# Side-chain changes in a nanobody modelled against a cupredoxin domain protein

## The starting design

The starting design is a 119-residue nanobody that sits against a mostly loop-built surface of its target, a cupredoxin domain-containing protein from a Thermoleophilaceae bacterium. All structures and outcomes here are computer predictions, not measurements.

Target sequence: MPAKRTLATTLALLVLAASGCGGDDEESGAGSAATGSQSAGGGSAEAKGAVGIKDFKFAPEAVKVKAGGTVTFANADGAKHNAQTDTDADGAFDTGDLQKGDSKAVSFDEPGTYAYYCVYHRFMTGTVEVSE

Starting nanobody sequence: QVQLQESGGGLVQAGGSLRLSCAASGSIVSENDIGWYRQAPGKLRELVAAITSEGITVYADSVKGRFTISRDNAKNTVYLQMNSLKAEDTAVYYCNANEPGYPDSPEYWGQGTQVTVSS

Here is the predicted structure of the unmutated complex.
């Protein structure tokens, strides 16, 4: 009965694959100024991506891979973390718990934007952007 | 029903200070992660500071050394002390609460409080 999301995600840039359904998202990019962020590294997506977890942050906040590629999440914090989507999201994933020094690779077969967070620290968020 | 209410915003000159409060109903402050976010005109909402239910504090790089988040469990309130304010700190500030460890748990948001920093 209580809504799982009192209000839609605060990270509009991160998520709402629902916009993929409506076709309202323009390919002209997340022009929302992923400003000083270097997460928009190469212009092309790669078969392998990497996300570091340190200081209660995912870096880069947005990582790009090609469909069929993998993203490795590696925890350098002393605190336990994970990276997971909402359980009912299309293409849901969960790295499982990552202690300091642990890593986990996650495969992404379908194009889309996959918003994720740490279940232990919901303010920690990121996206995996998967291209054809 | 969980409710969060921000207060303490206003107009302040650059270099000045403000203290924001996020008052919560129930015991939500002691049991949840609490975050302060801000949204400036033309920008996406961004995390400013968070305090975990265990008391660990986290800050955005742009505010480290100037802002301090703290919790008073007896008053069920989280504070954001903002010192050395800059024009780029102008934004609507929102507090947010999340229950750690439960996927798909509800998020709670306040209505926001305006902070305007004049030069």
């Amino acid at each position: 009965m209580p809504a799982k999301r009192t209000l839609a995600t605060t990270l509009a840039l991160l998520v709402l694959a629902a916009s993929g359904c409506g076709g309202d998202d323009e390919e002209s990019g997340a022009g929302s100024a992923a400003t000083g962020s270097q997460s928009a590294g190469g212009g092309s997506a790669e078969a392998k991506g990497a996300v570091g977890i340190k200081d209660f942050k995912f870096a880069p906040e947005a990582v790009k891979v090609k469909a069929g590629g993998t993203v490795t999440f590696a925890n350098a914090d002393g605190a336990k973390h994970n990276a997971q989507t909402d359980t009912d999201a299309d293409g849901a994933f969960d790295t499982g718990d990552l202690q300091k020094g642990d890593s986990k690779a996650v495969s992404f077969d379908e194009p889309g934007t996959y918003a994720y967070y740490c279940v232990y620290h919901r303010f920690m968020t990121g996206t995996v952007e998967v291209s054809e | 029903q969980v409710q969060l209410q921000e207060s303490g915003g206003g107009l302040v000159q650059a270099g000045g200070s403000l203290r924001l409060s996020c008052a919560a109903s129930g015991s939500i402050v002691s049991e949840n992660d609490i975050g302060w976010y801000r949204q400036a005109p033309g920008k996406l909402r961004e995390l400013v500071a968070a305090i975990t239910s265990e008391g660990i504090t986290v800050y955005a790089d742009s505010v480290k050394g100037r802002f301090t988040i703290s919790r008073d469990n007896a008053k069920n309130t989280v504070y954001l002390q903002m010192n050395s304010l800059k024009a780029e700190d102008t934004a609507v500030y929102y507090c947010n609460a999340n229950e750690p460890g439960y996927p798909d748990s509800p998020e709670y948001w306040g209505q926001g409080t305006q902070v305007t920093v004049s030069s």

Numbering runs sequentially along each chain and follows no antibody scheme. Framework L47 and CDR2 residues A50, T52 and V58 gather around target F123, while I56 and V58 lie against target F56. Target K57 forms a salt bridge with framework D61 and a hydrogen bond with the backbone of binder Y59, although binder K64 brings a like charge nearby. CDR3 runs along target V119, Y120 and R122 and reaches T87, and framework L44 touches target L13.

This design is the first baseline. Each candidate is made from, and compared with, the best design so far.

## Y102I

Y102 in CDR3 only grazes target V119 and R122. Replacing it with isoleucine is predicted to stabilize the complex, and the candidate becomes the baseline. I102 touches the same residues just as lightly, but binder D104 is no longer close to the like charge of target D88. The gain may therefore come from a small adjustment of the loop.

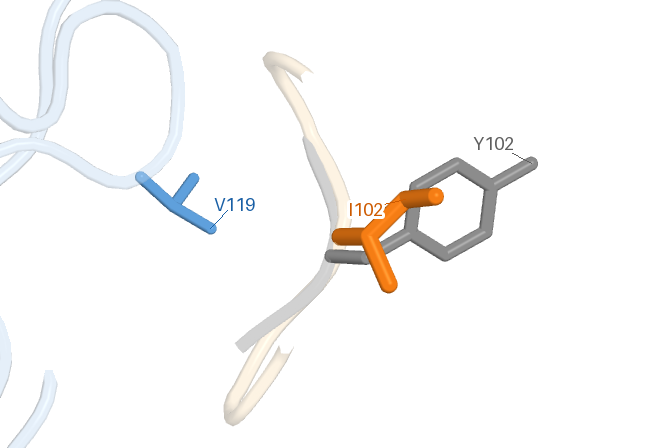
Y102I beside target V119, with the old side chain in gray, the new one in orange and the target in blue. In every panel, a dashed line is a polar contact in that particular model; only those that persist from model to model count as bonds in the text.

## N98E and G101W

In CDR3, N98 rests on target R122, and G101 makes a backbone-to-backbone hydrogen bond with target V119. With both changed, computed binding goes down. The pose shifts: W101 lies against target A79, K80, Y120 and H121, and E98 bonds to the R122 backbone. Binder P100 leaves Y120, however, and D104 loses its bond to the target T87 backbone. The added contacts apparently do not repay the rearrangement.

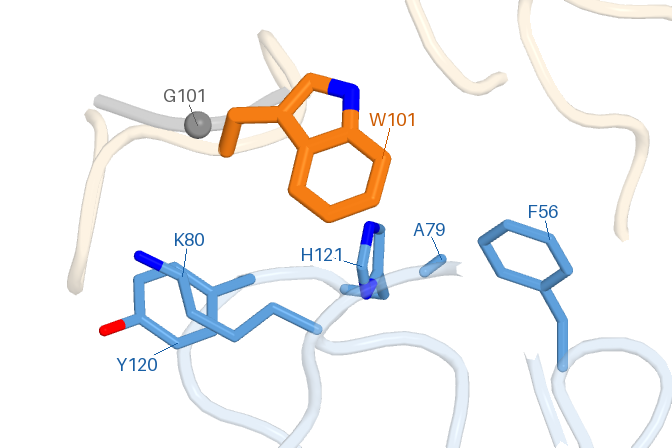
G101W near target A79, K80, Y120 and H121, with the old binder superposed on the new pose.

## G101K

This candidate changes only G101, the backbone partner of target V119. The result is a predicted loss. K101 finds no stable contact, and the links from binder P100 to target Y120 and from D104 to the T87 backbone disappear. Glycine may permit a loop shape that other residues adopt less easily.

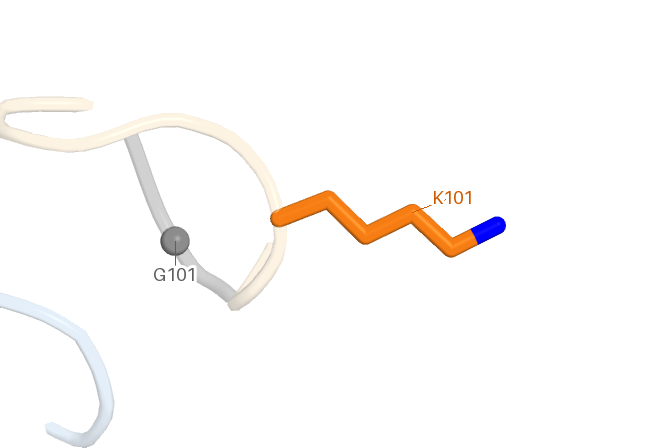
G101K, with the old binder superposed on the new pose and no target residue close enough to draw.

## N98E

N98, which lies against target R122, now becomes glutamate on its own. The candidate is expected to be a weaker binder. E98 still touches R122 but forms no salt bridge, and binder D104 again loses its bond to the target T87 backbone. An opposite charge near an arginine seems of little use without the geometry to pair with it.

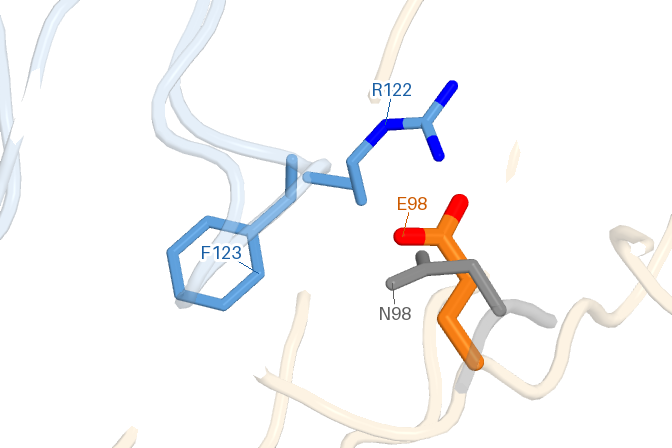
N98E beside target R122 and F123.

## D104N

D104 in CDR3 hydrogen-bonds to the side chain and backbone of target T87, close to the like charge of target D86. Asparagine is predicted to be tolerated, with binding about unchanged, and the baseline keeps D104. N104 preserves the T87 bonds, rests on D86 and bonds through its backbone to target Y117. Removing the apparent repulsion is not enough for a gain.

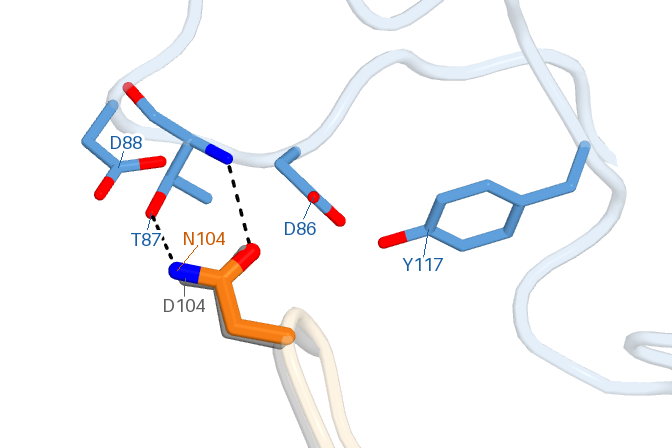
D104N among target D86, T87, D88 and Y117.

## T52Q and D104R

T52 in CDR2 touches target F123, and D104 bonds to target T87. Together these changes are predicted to destabilize the complex severely. Q52 reaches both F56 and F123, but R104 only brushes the target, even at acidic D86. Binder P100 and G101 also lose their hold on Y120 and V119. Arginine may be too long for the T87 bonds, though its effect cannot be separated from that of Q52.

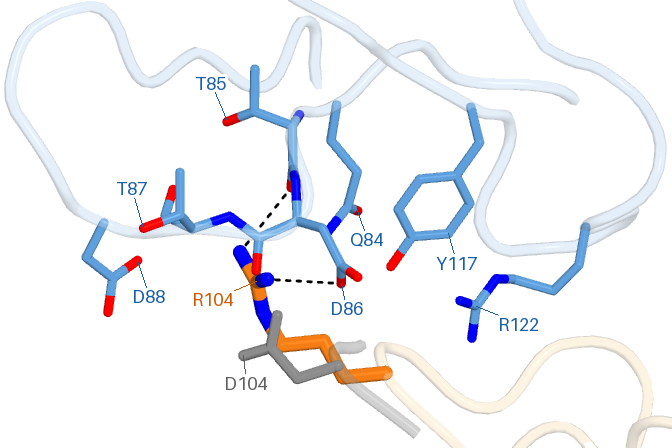
D104R near target Q84, D86, T87, Y117 and R122.

## N98D, G101V and D104I

These CDR3 residues contact target R122, V119 and T87, respectively. Computed binding falls sharply. In a shifted pose, D98 and V101 barely reach R122, I104 has no lasting contact, and the salt bridge from binder E107 to R122 breaks. Several supports of the loop go at once, so no single change can be blamed.

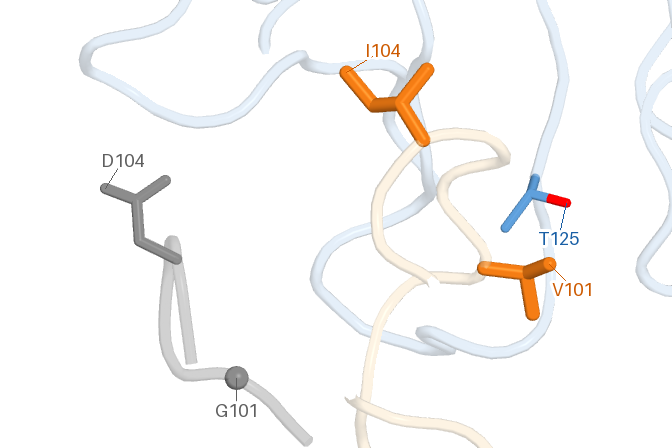
D104I and G101V with target T125, the old binder superposed on the new pose.

## P103F and S105G

In CDR3, P103 sits on target V119, and S105 lightly touches target R122. The pair gives a large predicted loss. F103 and G105 keep similar contacts, but binder D104 loses its hydrogen bonds to T87 and P100 leaves Y120. Removing a proline while adding a glycine plausibly loosens the loop.

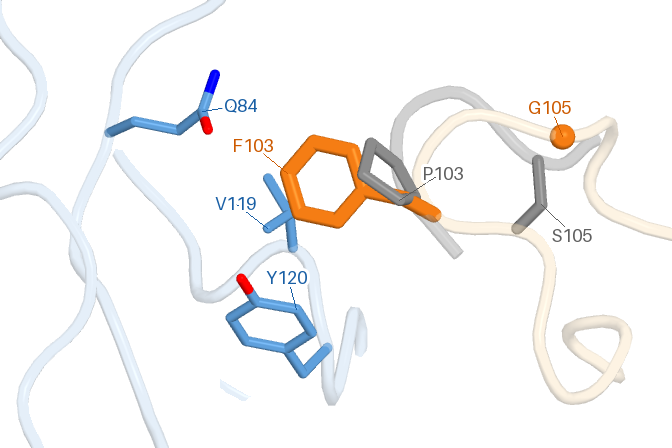
P103F and S105G near target Q84, V119 and Y120, with the old binder superposed on the new pose.

## A50I, G101V and I102W

A50 in CDR2 touches target F123, G101 bonds to target V119, and I102 skims V119 and R122. Enlarging all three is predicted to be highly damaging. The candidate cannot be placed reliably on the target, so crowding is a possible cause but no contacts are available to confirm it.

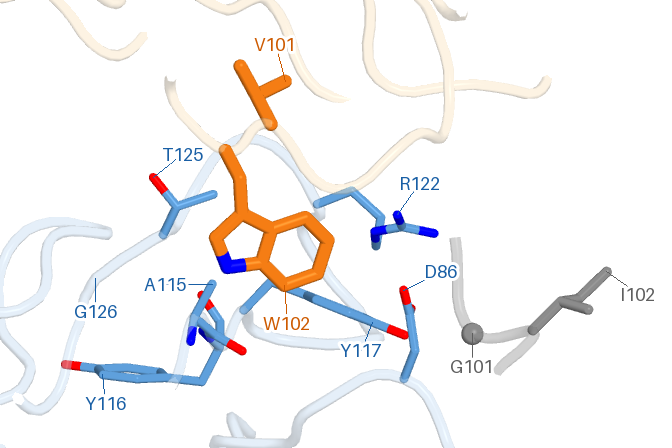
I102W and G101V near target D86, Y117 and R122, with the variant superposed on the earlier design's pose.

## V58N, I102V and D104G

V58 spans target F56 and F123, I102 is at the edge of the interface, and D104 holds target T87. This candidate is expected to be a much weaker binder. The pose shifts, N58 trades packing on F56 for a bond to its backbone, V102 stays peripheral and G104 loses contact. Binder D61 also approaches the like charge of target E61. Losing both nonpolar packing and the T87 bonds probably contributes.

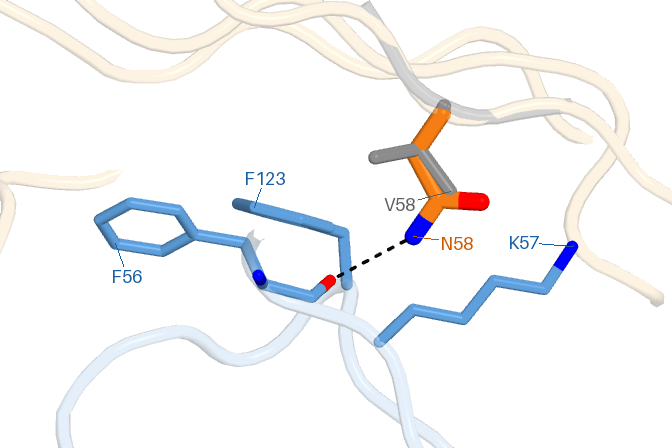
V58N beside target F56, K57 and F123, with the old binder superposed on the new pose.

## D33G, V58S and P103S

D33 in CDR1 touches target F123, V58 touches F56 and F123, and P103 touches V119. Computed binding drops steeply, and no dependable pose emerges. Each change trims a side chain that rests on a hydrophobic target residue, which suggests that too much packing is removed.

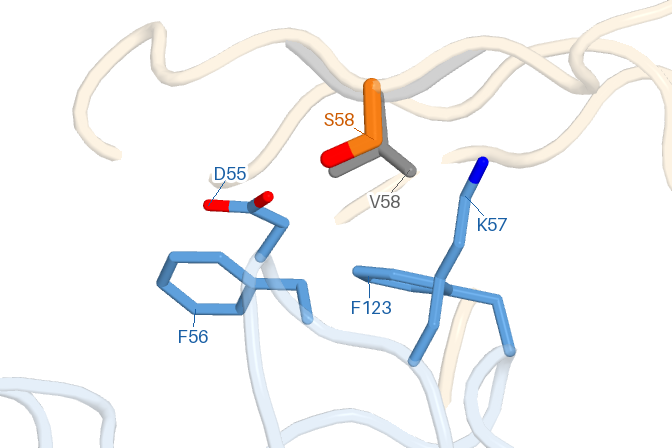
V58S near target F56, K57 and F123, with the variant superposed on the earlier design's pose.

## G101Y

G101, bonded through its backbone to target V119, becomes tyrosine. This single change is predicted to destabilize the complex greatly. Y101 lies against target Y120, but the V119 bond goes, P100 leaves Y120 and D104 loosens its hold on T87. With the lysine result, this suggests that the loop needs glycine here more than it needs an extra side-chain contact.

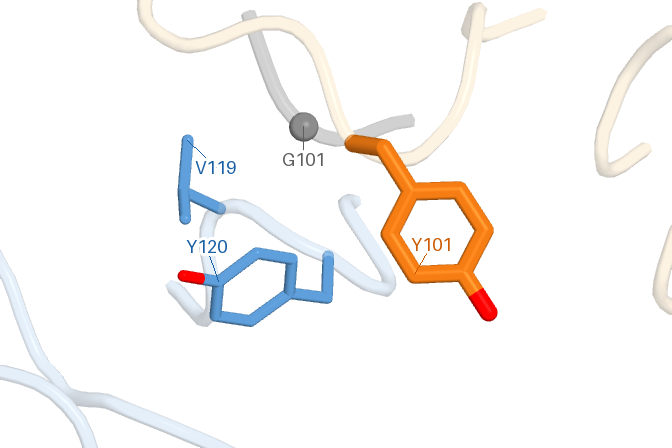
G101Y beside target V119 and Y120.

## A50V, D104A and S105G

A50 contacts target F123, D104 bonds to T87, and S105 grazes R122. The combination is a predicted loss. V50 stays on F123, whereas A104 and G105 make no persistent contact, and the salt bridge from binder E107 to R122 is lost. The weakened CDR3 contacts are the likelier cause, though no change is isolated.

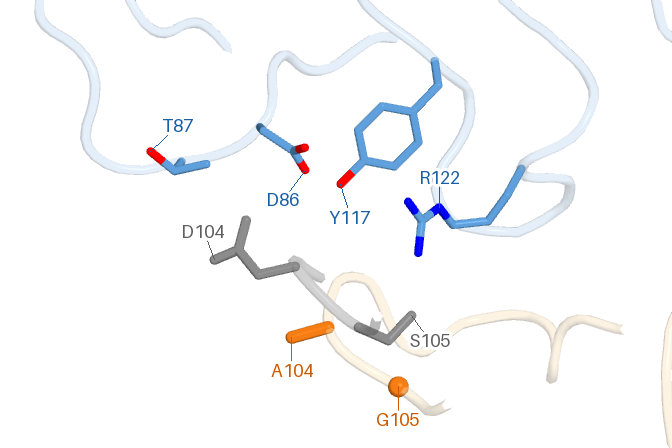
D104A and S105G near target D86, T87, Y117 and R122.

## E99D, D104N and E107L

E99 in CDR3 has no stable target contact, D104 bonds to target T87, and E107 forms a salt bridge with target R122. The set is predicted to be advantageous and becomes the baseline.

The pose shifts. N104 leaves T87, hydrogen-bonds to target Y117 and takes over from G101 as the backbone partner of V119. L107 lies against R122, binder N98 bonds to the Y120 backbone, and D99 remains without contact. In CDR2, T52 gains target F56 as V58 moves from F56 to K57. Since D104N alone makes little difference, the gain seems to need one or both of the other changes, perhaps because a less acidic loop can settle differently.

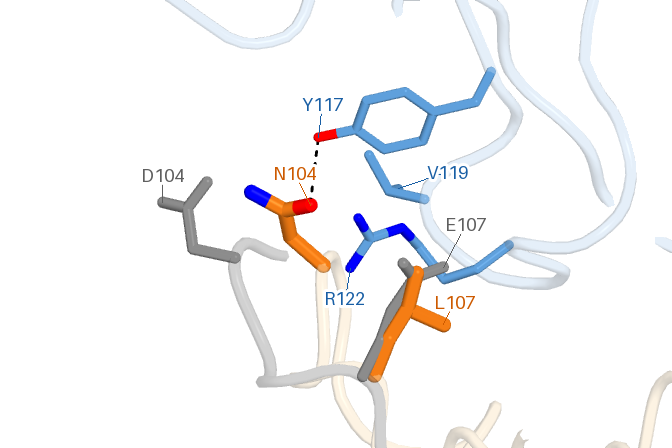
D104N and E107L beside target Y117, V119 and R122, with the old binder superposed on the new pose.

## D33T, Y59R and P100Y

D33 touches target F123, the Y59 backbone bonds to target K57, and P100 now only brushes Y120 and H121. These changes are predicted to be very damaging. In another pose shift, T33 and Y100 engage Y120, but R59 has no stable contact and K57 loses its links to binder V58 and D61. The new contacts probably cannot compensate for releasing K57.

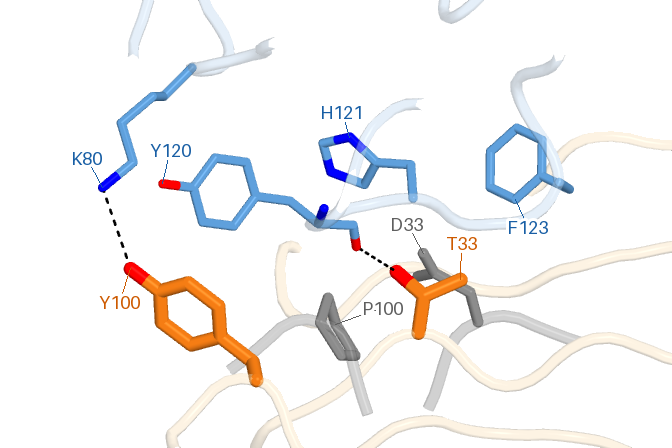
D33T and P100Y near target K80, Y120, H121 and F123.

## N32Y and I56N

N32 in CDR1 makes no lasting target contact, and I56 in CDR2 rests on target F56. Computed binding goes up, and both changes are kept. Y32 also lacks a stable contact, and N56 still rests on F56, so the contacts do not explain the gain or show which change supplies it.

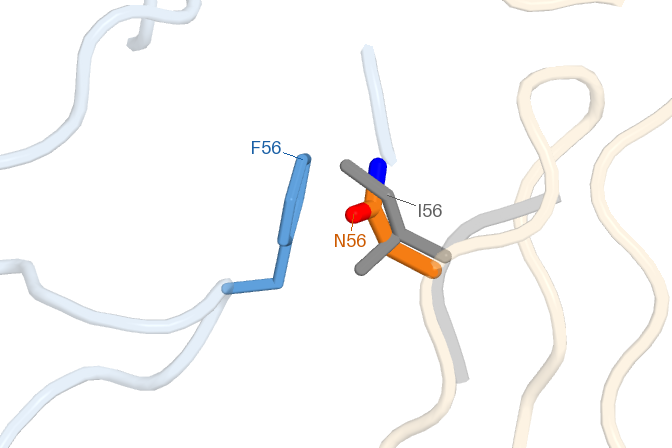
I56N beside target F56.

## The final design

The best design carries N32Y, I56N, E99D, Y102I, D104N and E107L. Its interface is modelled with confidence, and it is expected to be a much stronger binder than the start.

Final nanobody sequence: QVQLQESGGGLVQAGGSLRLSCAASGSIVSEYDIGWYRQAPGKLRELVAAITSEGNTVYADSVKGRFTISRDNAKNTVYLQMNSLKAEDTAVYYCNANDPGIPNSPLYWGQGTQVTVSS

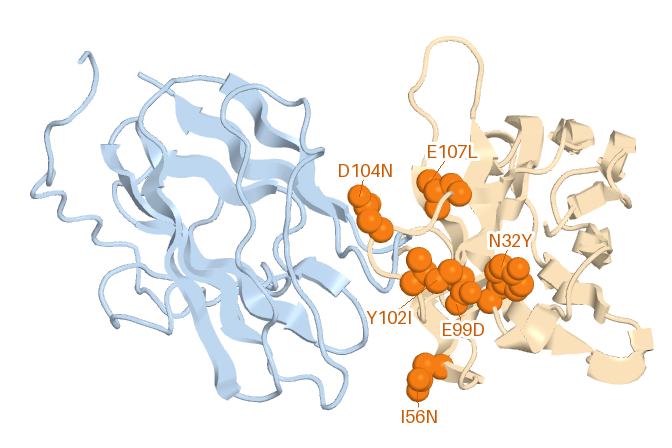
The final complex, with the target in pale blue, the binder in pale orange and the side chains that differ from the start as orange spheres.

## What the target wants from a binder

The predictions favor close packing around target F123, supplied by binder D33, L47, A50, T52 and V58, with the last three compact and V58 nonpolar. Neighboring target F56 accepts a polar partner at binder position 56. Target K57 is best served by an acidic residue at 61 and a backbone bond from 59.

Along target Y117 to R122, the predictions favor neutral amides at binder positions 98 and 104, which can hydrogen-bond to the backbone and to Y117. Target R122 needs no salt bridge in the final pose, where L107 lies against it and the S105 backbone bonds to it. G101 and P103 are worth keeping, probably for loop shape, with isoleucine preferred to tyrosine between them.

The predictions argue against a side chain at 101, an acid at 98, and combinations that strip packing from F123 or release K57. Added bulk or an opposite charge is a poor trade when it displaces CDR3 from its hydrogen bonds.